# Tuning a nanobody against an S4 domain

The target is an RNA-binding S4 domain-containing protein: MPETKKIKINTEYIKLDQLLKFAGLTMTGGEAKTAVASGSVMVNGAPCLLRGKKIRAGDTVSYNGVVIEVISQ

The starting binder is a 120-residue nanobody: QVQLQESGGGLVQAGGSLRLSCAASGSISSNDVLGWYRQAPGKQRELVAHSEEGEPPTYADSVKGRFTISRDNAKNTVYLQMNSLKPEDTAVYYCNAQRLLPSGNVDTYWGQGTQVTVSS

Computed backbone of the complex, before any changes:
């Protein structure tokens, strides 16, 4: 069963690797880099291998059985 | 715009080898992440391997030590050398390219796929 988290950002965007760390799905930037490179990270339902992708309010990111809904403010 | 075309698939006995090629029509940047995915009947598509400039290649655990990805930027081609093939490697193999745009969006390109069938 996927776990769903809502993550508020107070900026226009957050980079994918930073989001994984900010949301607590990874402990370090190196771990986030590895997670993205593994092919296990989905953005809006599509696999994403690019850790520099800008994630904005309204985007959905999934990794390791957790779904993140990114919201503003 | 990039178009990707796979070749080299076919039928092979377990323990055999195949080399897949993916030719790109259009410019491939050194910053593009190039890779191979596969999809077996009734299963979700999974990452097999990818190549990113300046980084070691990444492989799925199920293929490590047996498959090798390589990239020839001068020929706009990515290869997948598949050794010690097993029946569970049977799938349609797709070439994939991902490009990070200045906007922060990602353009994704897929090939049409090439069938690999490994008989026991």
């Amino acid at each position: 069963m996927p776990e769903t988290k809502k993550i508020k950002i107070n900026t226009e965007y957050i980079k994918l690797d930073q989001l994984l760390k900010f949301a607590g799905l990874t402990m370090t930037g190196g771990e986030a880099k590895t997670a993205v490179a593994s092919g296990s990270v989905m953005v809006n339902g599509a696999p994403c291998l690019l850790r520099g992708k800008k994630i904005r309010a309204g985007d959905t990111v999934s990794y390791n059985g957790v779904v993140i809904e990114v919201i503003s403010q | 715009q990039v178009q990707l075309q796979e070749s080299g698939g076919g039928l092979v006995q377990a323990g055999g080898s195949l080399r897949l090629s993916c030719a790109a029509s259009g410019s491939i940047s050194s910053n593009d992440v190039l890779g191979w995915y596969r999809q077996a009947p009734g299963k979700q598509r999974e990452l097999v391997a990818h190549s990113e400039e300046g980084e070691p290649p990444t492989y799925a655990d199920s293929v490590k030590g047996r498959f090798t990805i390589s990239r020839d930027n001068a020929k706009n081609t990515v290869y997948l050398q598949m050794n010690s093939l097993k029946p569970e490697d049977t799938a349609v193999y797709y070439c994939n390219a991902q490009r990070l745009l200045p906007s922060g969006n990602v353009d994704t390109y897929w090939g049409q796929g090439t069938q690999v069938t490994v008989s026991s």

The site on the target combines helical residues (Lys33, Ala37 and Ser38) with loop residues (Gly39, Pro47 through Leu50, Gly52 through Lys54, and Arg56), placing greasy side chains beside positively charged ones. Numbering runs sequentially along each chain rather than following an antibody scheme.

Every structure and binding effect here comes from computation, not experiment. Each mutant is built on, and compared with, the best design so far: the working design.

## 1. Does predicted binding rise after T58G?

No, it falls sharply. Thr58, in the binder's CDR2, only grazes target Ala37, and glycine makes no steady contact, though binder Leu47 picks up target Leu49. So small a lost contact hardly explains the drop; glycine may also loosen the local backbone. Thr58 stays.

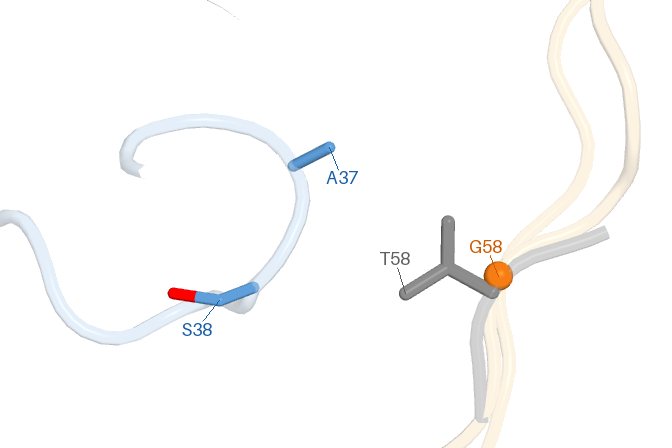
T58G beside target Ala37 and Ser38, with the old side chain gray, the new one orange and target residues blue. Dashes in these pictures mark polar contacts in a single prediction; the description keeps to bonds found in a majority of the models.

## 2. If we introduce N105D, should we expect improvement?

Yes, improvement is expected. Asn105 in CDR3 brushes target Lys53 and Arg56, while aspartate brushes only Lys53. No salt bridge appears, but a negative charge plausibly suits this positive neighborhood. The mutant becomes the working design.

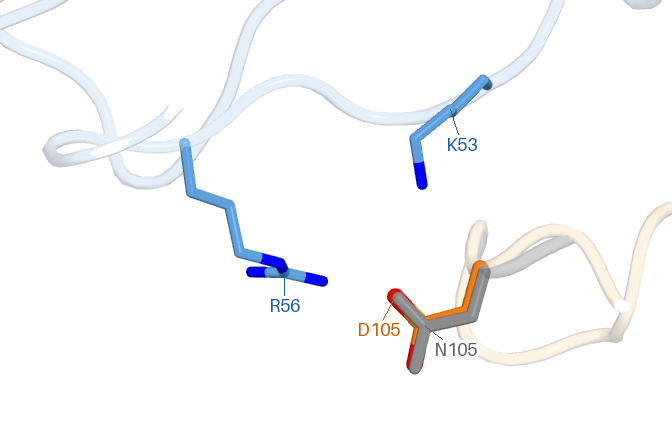
N105D with target Lys53 and Arg56.

## 3. Can the P102R mutant out-bind the working design?

No, the prediction is roughly a tie. Proline and arginine at this CDR3 position both just skim target Lys54, so the side chain seems to matter little. We keep Pro102.

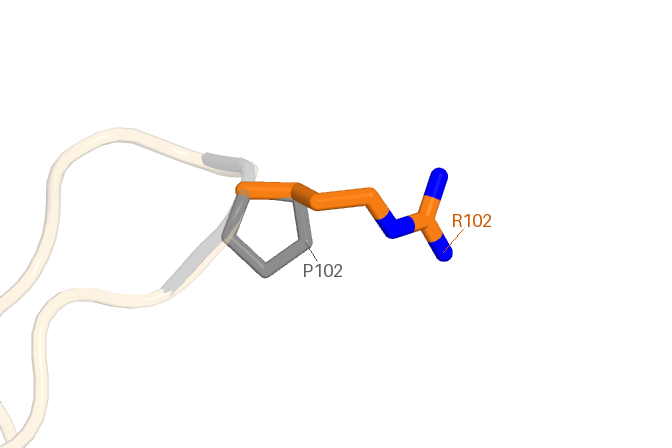
P102R, with no target residue close enough to draw.

## 4. After Q98V, how well does the nanobody bind?

Far less well, the model predicts. Gln98 in CDR3 hydrogen-bonds to the backbone of target Pro47 and Leu49 and rests against Cys48, Leu49 and Leu50. Valine is shorter and its side chain cannot make those bonds, which may be why the mutant cannot be placed reliably. Gln98 remains.

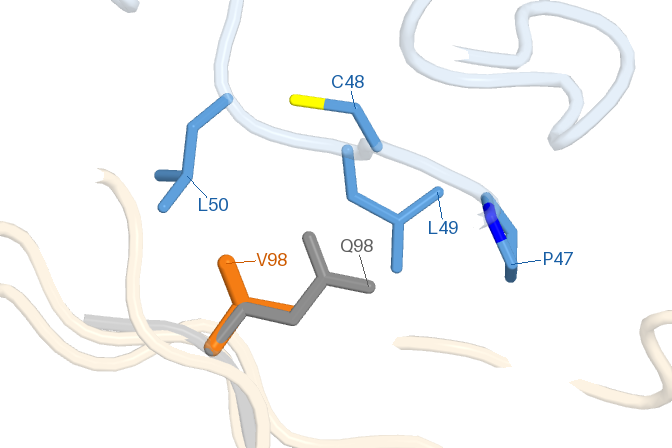
Q98V laid onto the earlier design's pose, with target Pro47, Cys48, Leu49 and Leu50.

## 5. Does G104D raise predicted binding?

No, it drops steeply. Gly104 in CDR3 makes a backbone-to-backbone hydrogen bond with target Lys54, and with aspartate no convincing complex emerges. Despite the favorable charge, a side chain may crowd this close approach or disturb the loop's shape. We keep glycine.

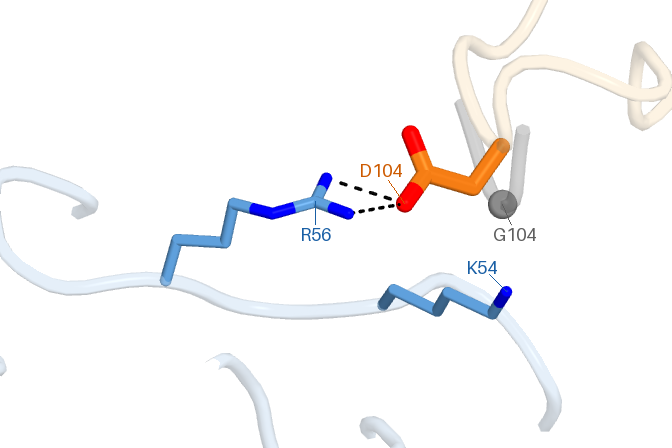
G104D with target Lys54 and Arg56.

## 6. Should we expect L100P to improve the binder?

No, expect a decline. Leu100 in CDR3 lies against target Leu50 and Gly52, whereas proline holds only Leu50. Its compact ring probably lacks the reach to cover both, and it constrains the backbone too. Leucine stays.

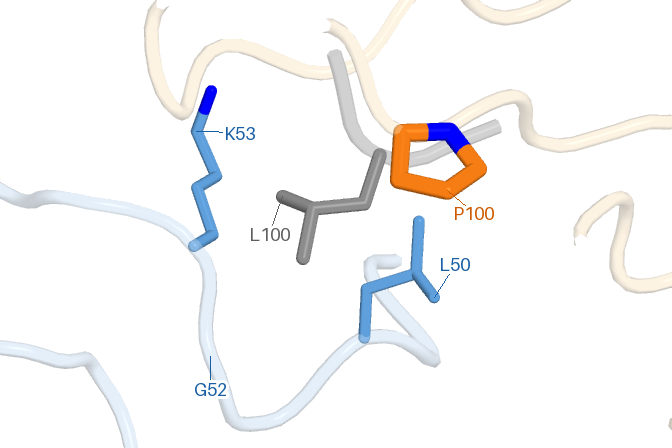
L100P with target Leu50, Gly52 and Lys53.

## 7. Can a mutant with L100S and S103H beat the working design?

No, it is predicted to fall far short. Leu100 had covered target Leu50 and Gly52, and the backbone of Ser103, also in CDR3, had bonded to target Arg56. Now the binding mode is uncertain. Losing a greasy side chain is a plausible cause, but the two mutations cannot be separated. Neither is kept.

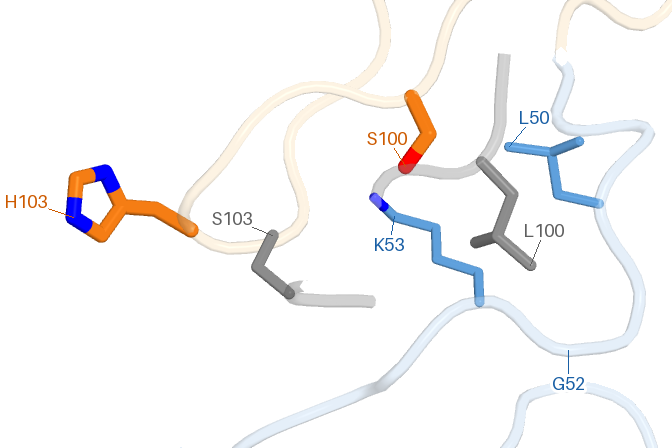
L100S and S103H with target Leu50, Gly52 and Lys53.

## 8. How does binding fare after P102R and G104E?

Much worse, by prediction. The model finds no dependable arrangement to replace the one in which Pro102 skims target Lys54 and Gly104 bonds to its backbone. Since P102R alone changes little, G104E is the likelier cause, echoing G104D. Both are dropped.

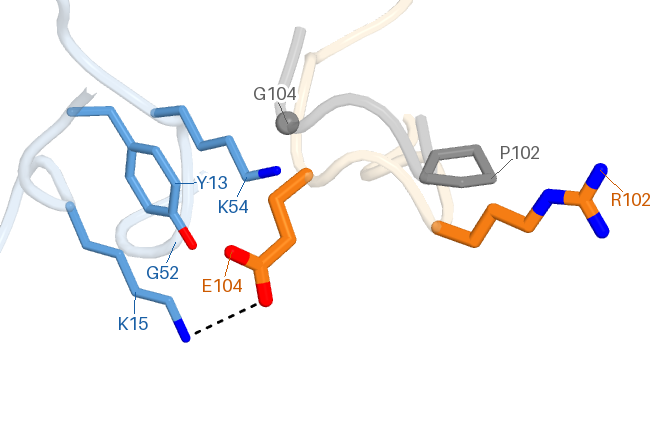
P102R and G104E with target Tyr13, Lys15, Gly52 and Lys54.

## 9. Does computed binding rise with E55R and R99Y?

No, it falls. Glu55 in CDR2 forms a salt bridge with target Lys33; arginine gives that up and sits near the like-charged target Arg51. Tyr99 in CDR3 grazes target Leu50 just as Arg99 does, while binder Leu100 loses its contact with Leu50. The charge reversal looks unfavorable, though it is not tested alone. The working design stands.

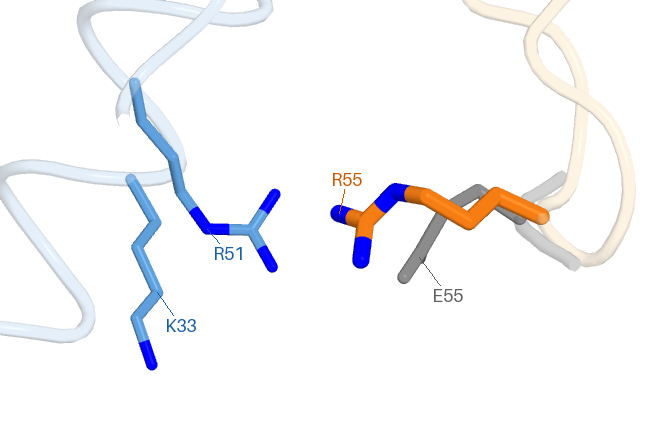
E55R with target Lys33 and Arg51.

## 10. If we introduce G104K, should the binder improve?

No, expect a large decline. Gly104's backbone bond to target Lys54 again gives way to an unresolved complex. With both positive and negative replacements faring badly, the trouble is probably having a side chain here at all. Glycine is retained.

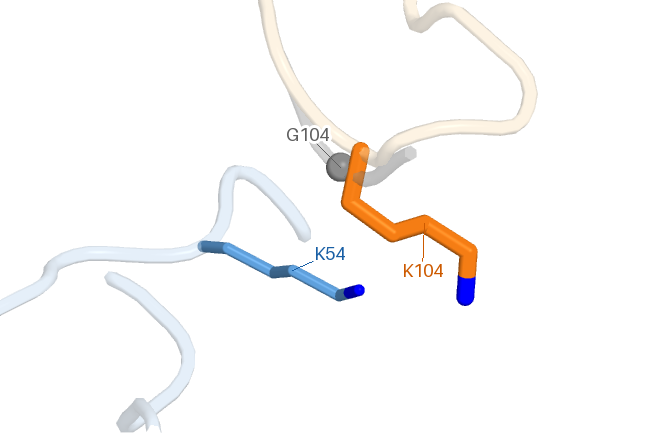
G104K with target Lys54.

## 11. Can the S103T mutant outdo the working design?

No, they come out about level in the prediction. Threonine preserves Ser103's hydrogen bond to target Arg56. That bond uses the binder's backbone, so an extra methyl group apparently makes little difference. We stay with serine.

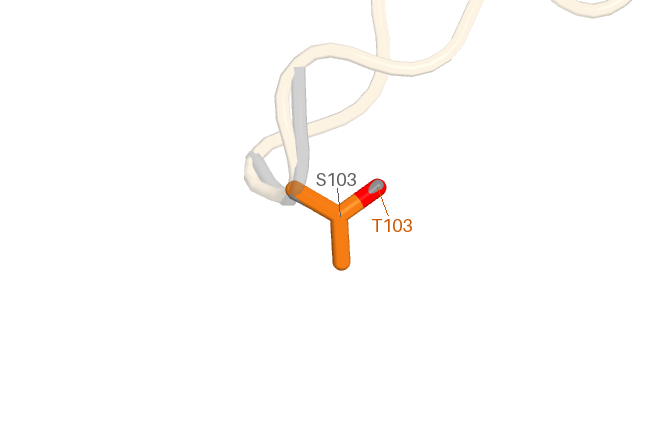
S103T, with no target residue near enough to show.

## 12. After L100W, how well does the nanobody bind?

Far less well, according to the model, which cannot settle on a docked position. Leucine fits against target Leu50 and Gly52, and tryptophan may be too bulky for that space. Together with L100P, this suggests that shape matters as well as greasiness. Leu100 stays.

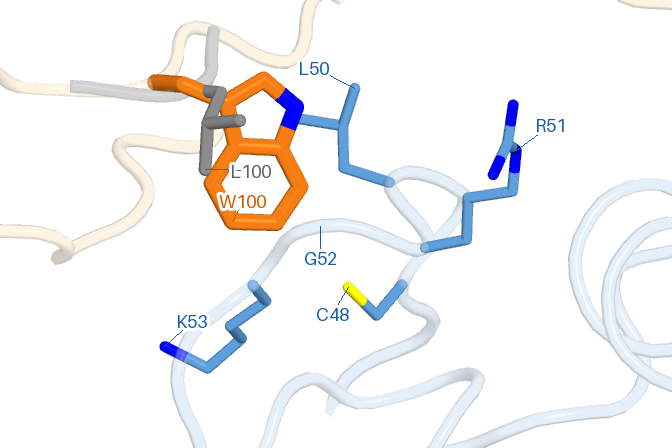
L100W laid onto the earlier design's pose, with target Cys48, Leu50, Arg51, Gly52 and Lys53.

## 13. Does predicted binding go up after R99D?

No, it falls a long way. Arginine and aspartate both make only glancing contact with target Leu50, and binder Leu47 gains packing on target Leu49. These contacts do not explain the loss, but adding negative charge is evidently no general recipe. Arg99 is kept.

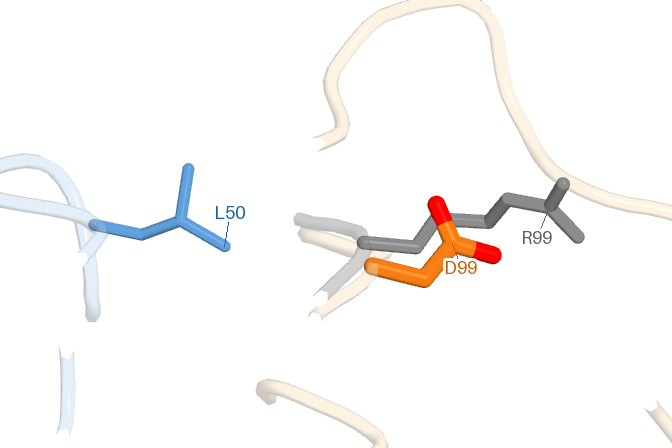
R99D with target Leu50.

## 14. Should we expect a gain from S103W and G104A?

No, expect a severe decline. The original pair makes backbone hydrogen bonds to target Arg56 and Lys54, while the mutant yields no trustworthy complex. The result fits the other Gly104 replacements, but the bulky tryptophan could also be responsible. Both mutations are discarded.

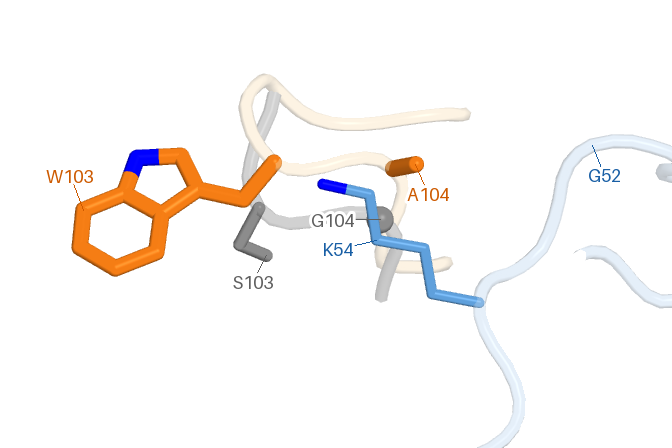
S103W and G104A with target Gly52 and Lys54.

## 15. Can E55H with D105E out-bind the working design?

No, the pair falls short in the prediction. Glu105 reaches farther than aspartate, turning a light touch into salt bridges with target Lys53 and Arg56. However, His55 loses the bridge to target Lys33 and finds no steady partner, and binder His50 stops packing against target Ala37. The losses may outweigh the new bridges, though neither mutation is isolated. We keep Glu55 and Asp105.

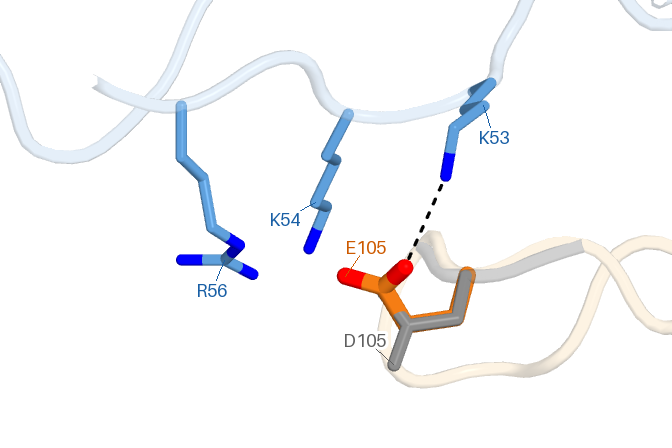
D105E with target Lys53, Lys54 and Arg56.

## 16. After N31F and E52Q, how well does the nanobody bind?

Probably better than before, the model says. Position 31 in CDR1 has no steady target contact with either side chain. In CDR2, Gln52 lightly meets target Leu49, where glutamate had no lasting partner. Binder Asp32 gains packing on target Leu50, while binder His50 and Leu100 lose theirs on target Ala37 and Leu50, respectively.

A neutral amide may suit the greasy surroundings better than a charge, but the credit cannot be divided. Both mutations join the working design.

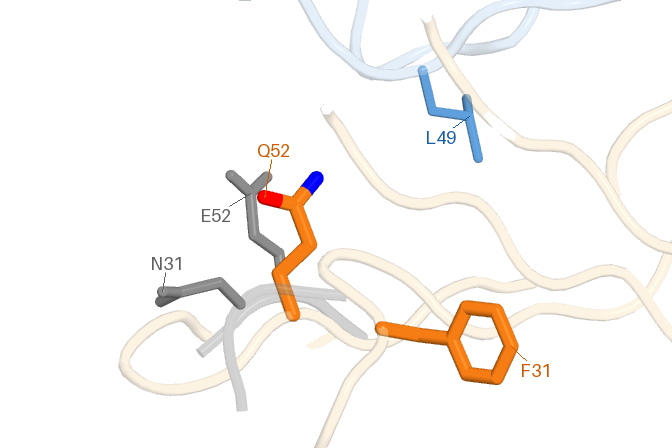
N31F and E52Q with target Leu49.

## 17. Does predicted binding rise with L34M and T58V?

Yes, it rises. Neither leucine nor methionine at CDR1 position 34 steadily touches the target. Val58, however, packs against target Ala37, which threonine only grazed. Swapping a hydroxyl for a methyl plausibly suits that nonpolar partner and fits the poor showing of glycine, although Met34 could contribute indirectly. Both are carried forward.

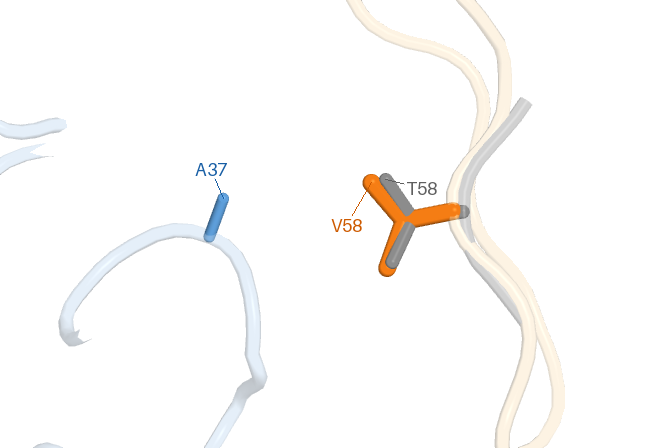
T58V with target Ala37.

## 18. If we introduce V106A, should we expect improvement?

No, a decline is expected. Val106 in CDR3 nestles against target Leu50 and Lys53, and alanine scarcely reaches either. Binder Leu100 picks up Lys53, but binder Asp32 and Val33 both lose Leu50. The smaller side chain seems to leave this patch underpacked, so valine stays.

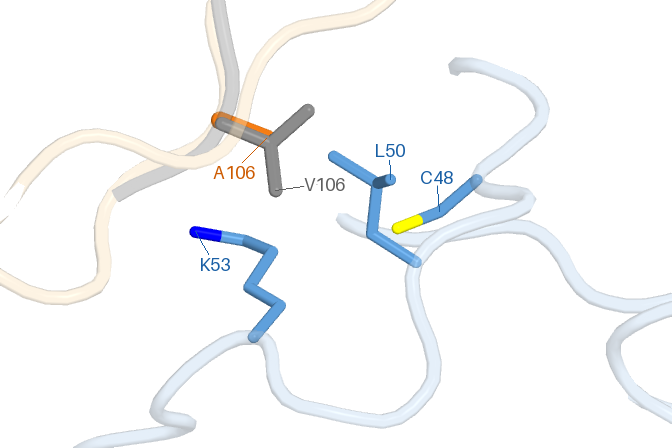
V106A with target Cys48, Leu50 and Lys53.

## What this target wants

The best design overall is mutant 17, carrying N31F, L34M, E52Q, T58V and N105D: QVQLQESGGGLVQAGGSLRLSCAASGSISSFDVMGWYRQAPGKQRELVAHSQEGEPPVYADSVKGRFTISRDNAKNTVYLQMNSLKPEDTAVYYCNAQRLLPSGDVDTYWGQGTQVTVSS

It is predicted to bind far better than the starting nanobody, with a confidently modelled interface.

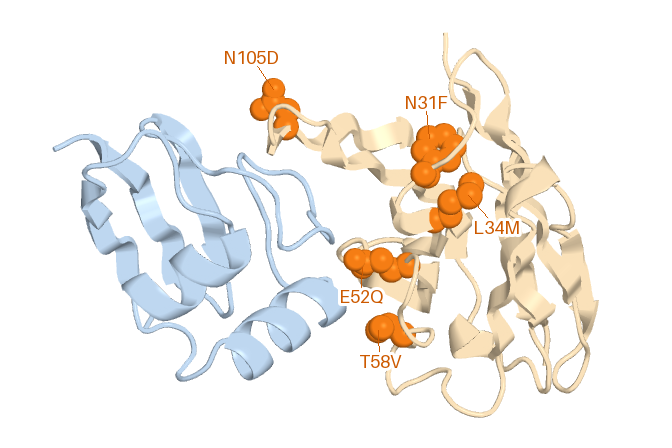
The final complex, with the target pale blue, the binder pale orange and side chains that differ from the start as orange spheres.

The predictions favor hydrogen bonds to the target's exposed backbone. Binder Gln98 bonds to Pro47 and Leu49, His50 to Ala37, and, in the final model, Gln52 to Leu49. Glycine is preferred at binder position 104, where it pairs with target Lys54, while serine or threonine at 103 preserves the bond to target Arg56.

Around those bonds, they favor medium-sized nonpolar side chains: binder Val106 against target Leu50 and Lys53, Leu100 against Gly52, and Val58 against Ala37. Binder Val33 also covers target Leu49 and Leu50, and the framework's Tyr37 and Trp110 rest on target Pro47, though these three go untested.

Negative charge looks useful in particular places, with binder Glu55 facing target Lys33 and Asp105 near target Lys53. The models argue against aspartate at binder position 99, any side chain at 104, valine at 98, shrinking 58 or 106, and either proline or tryptophan at 100.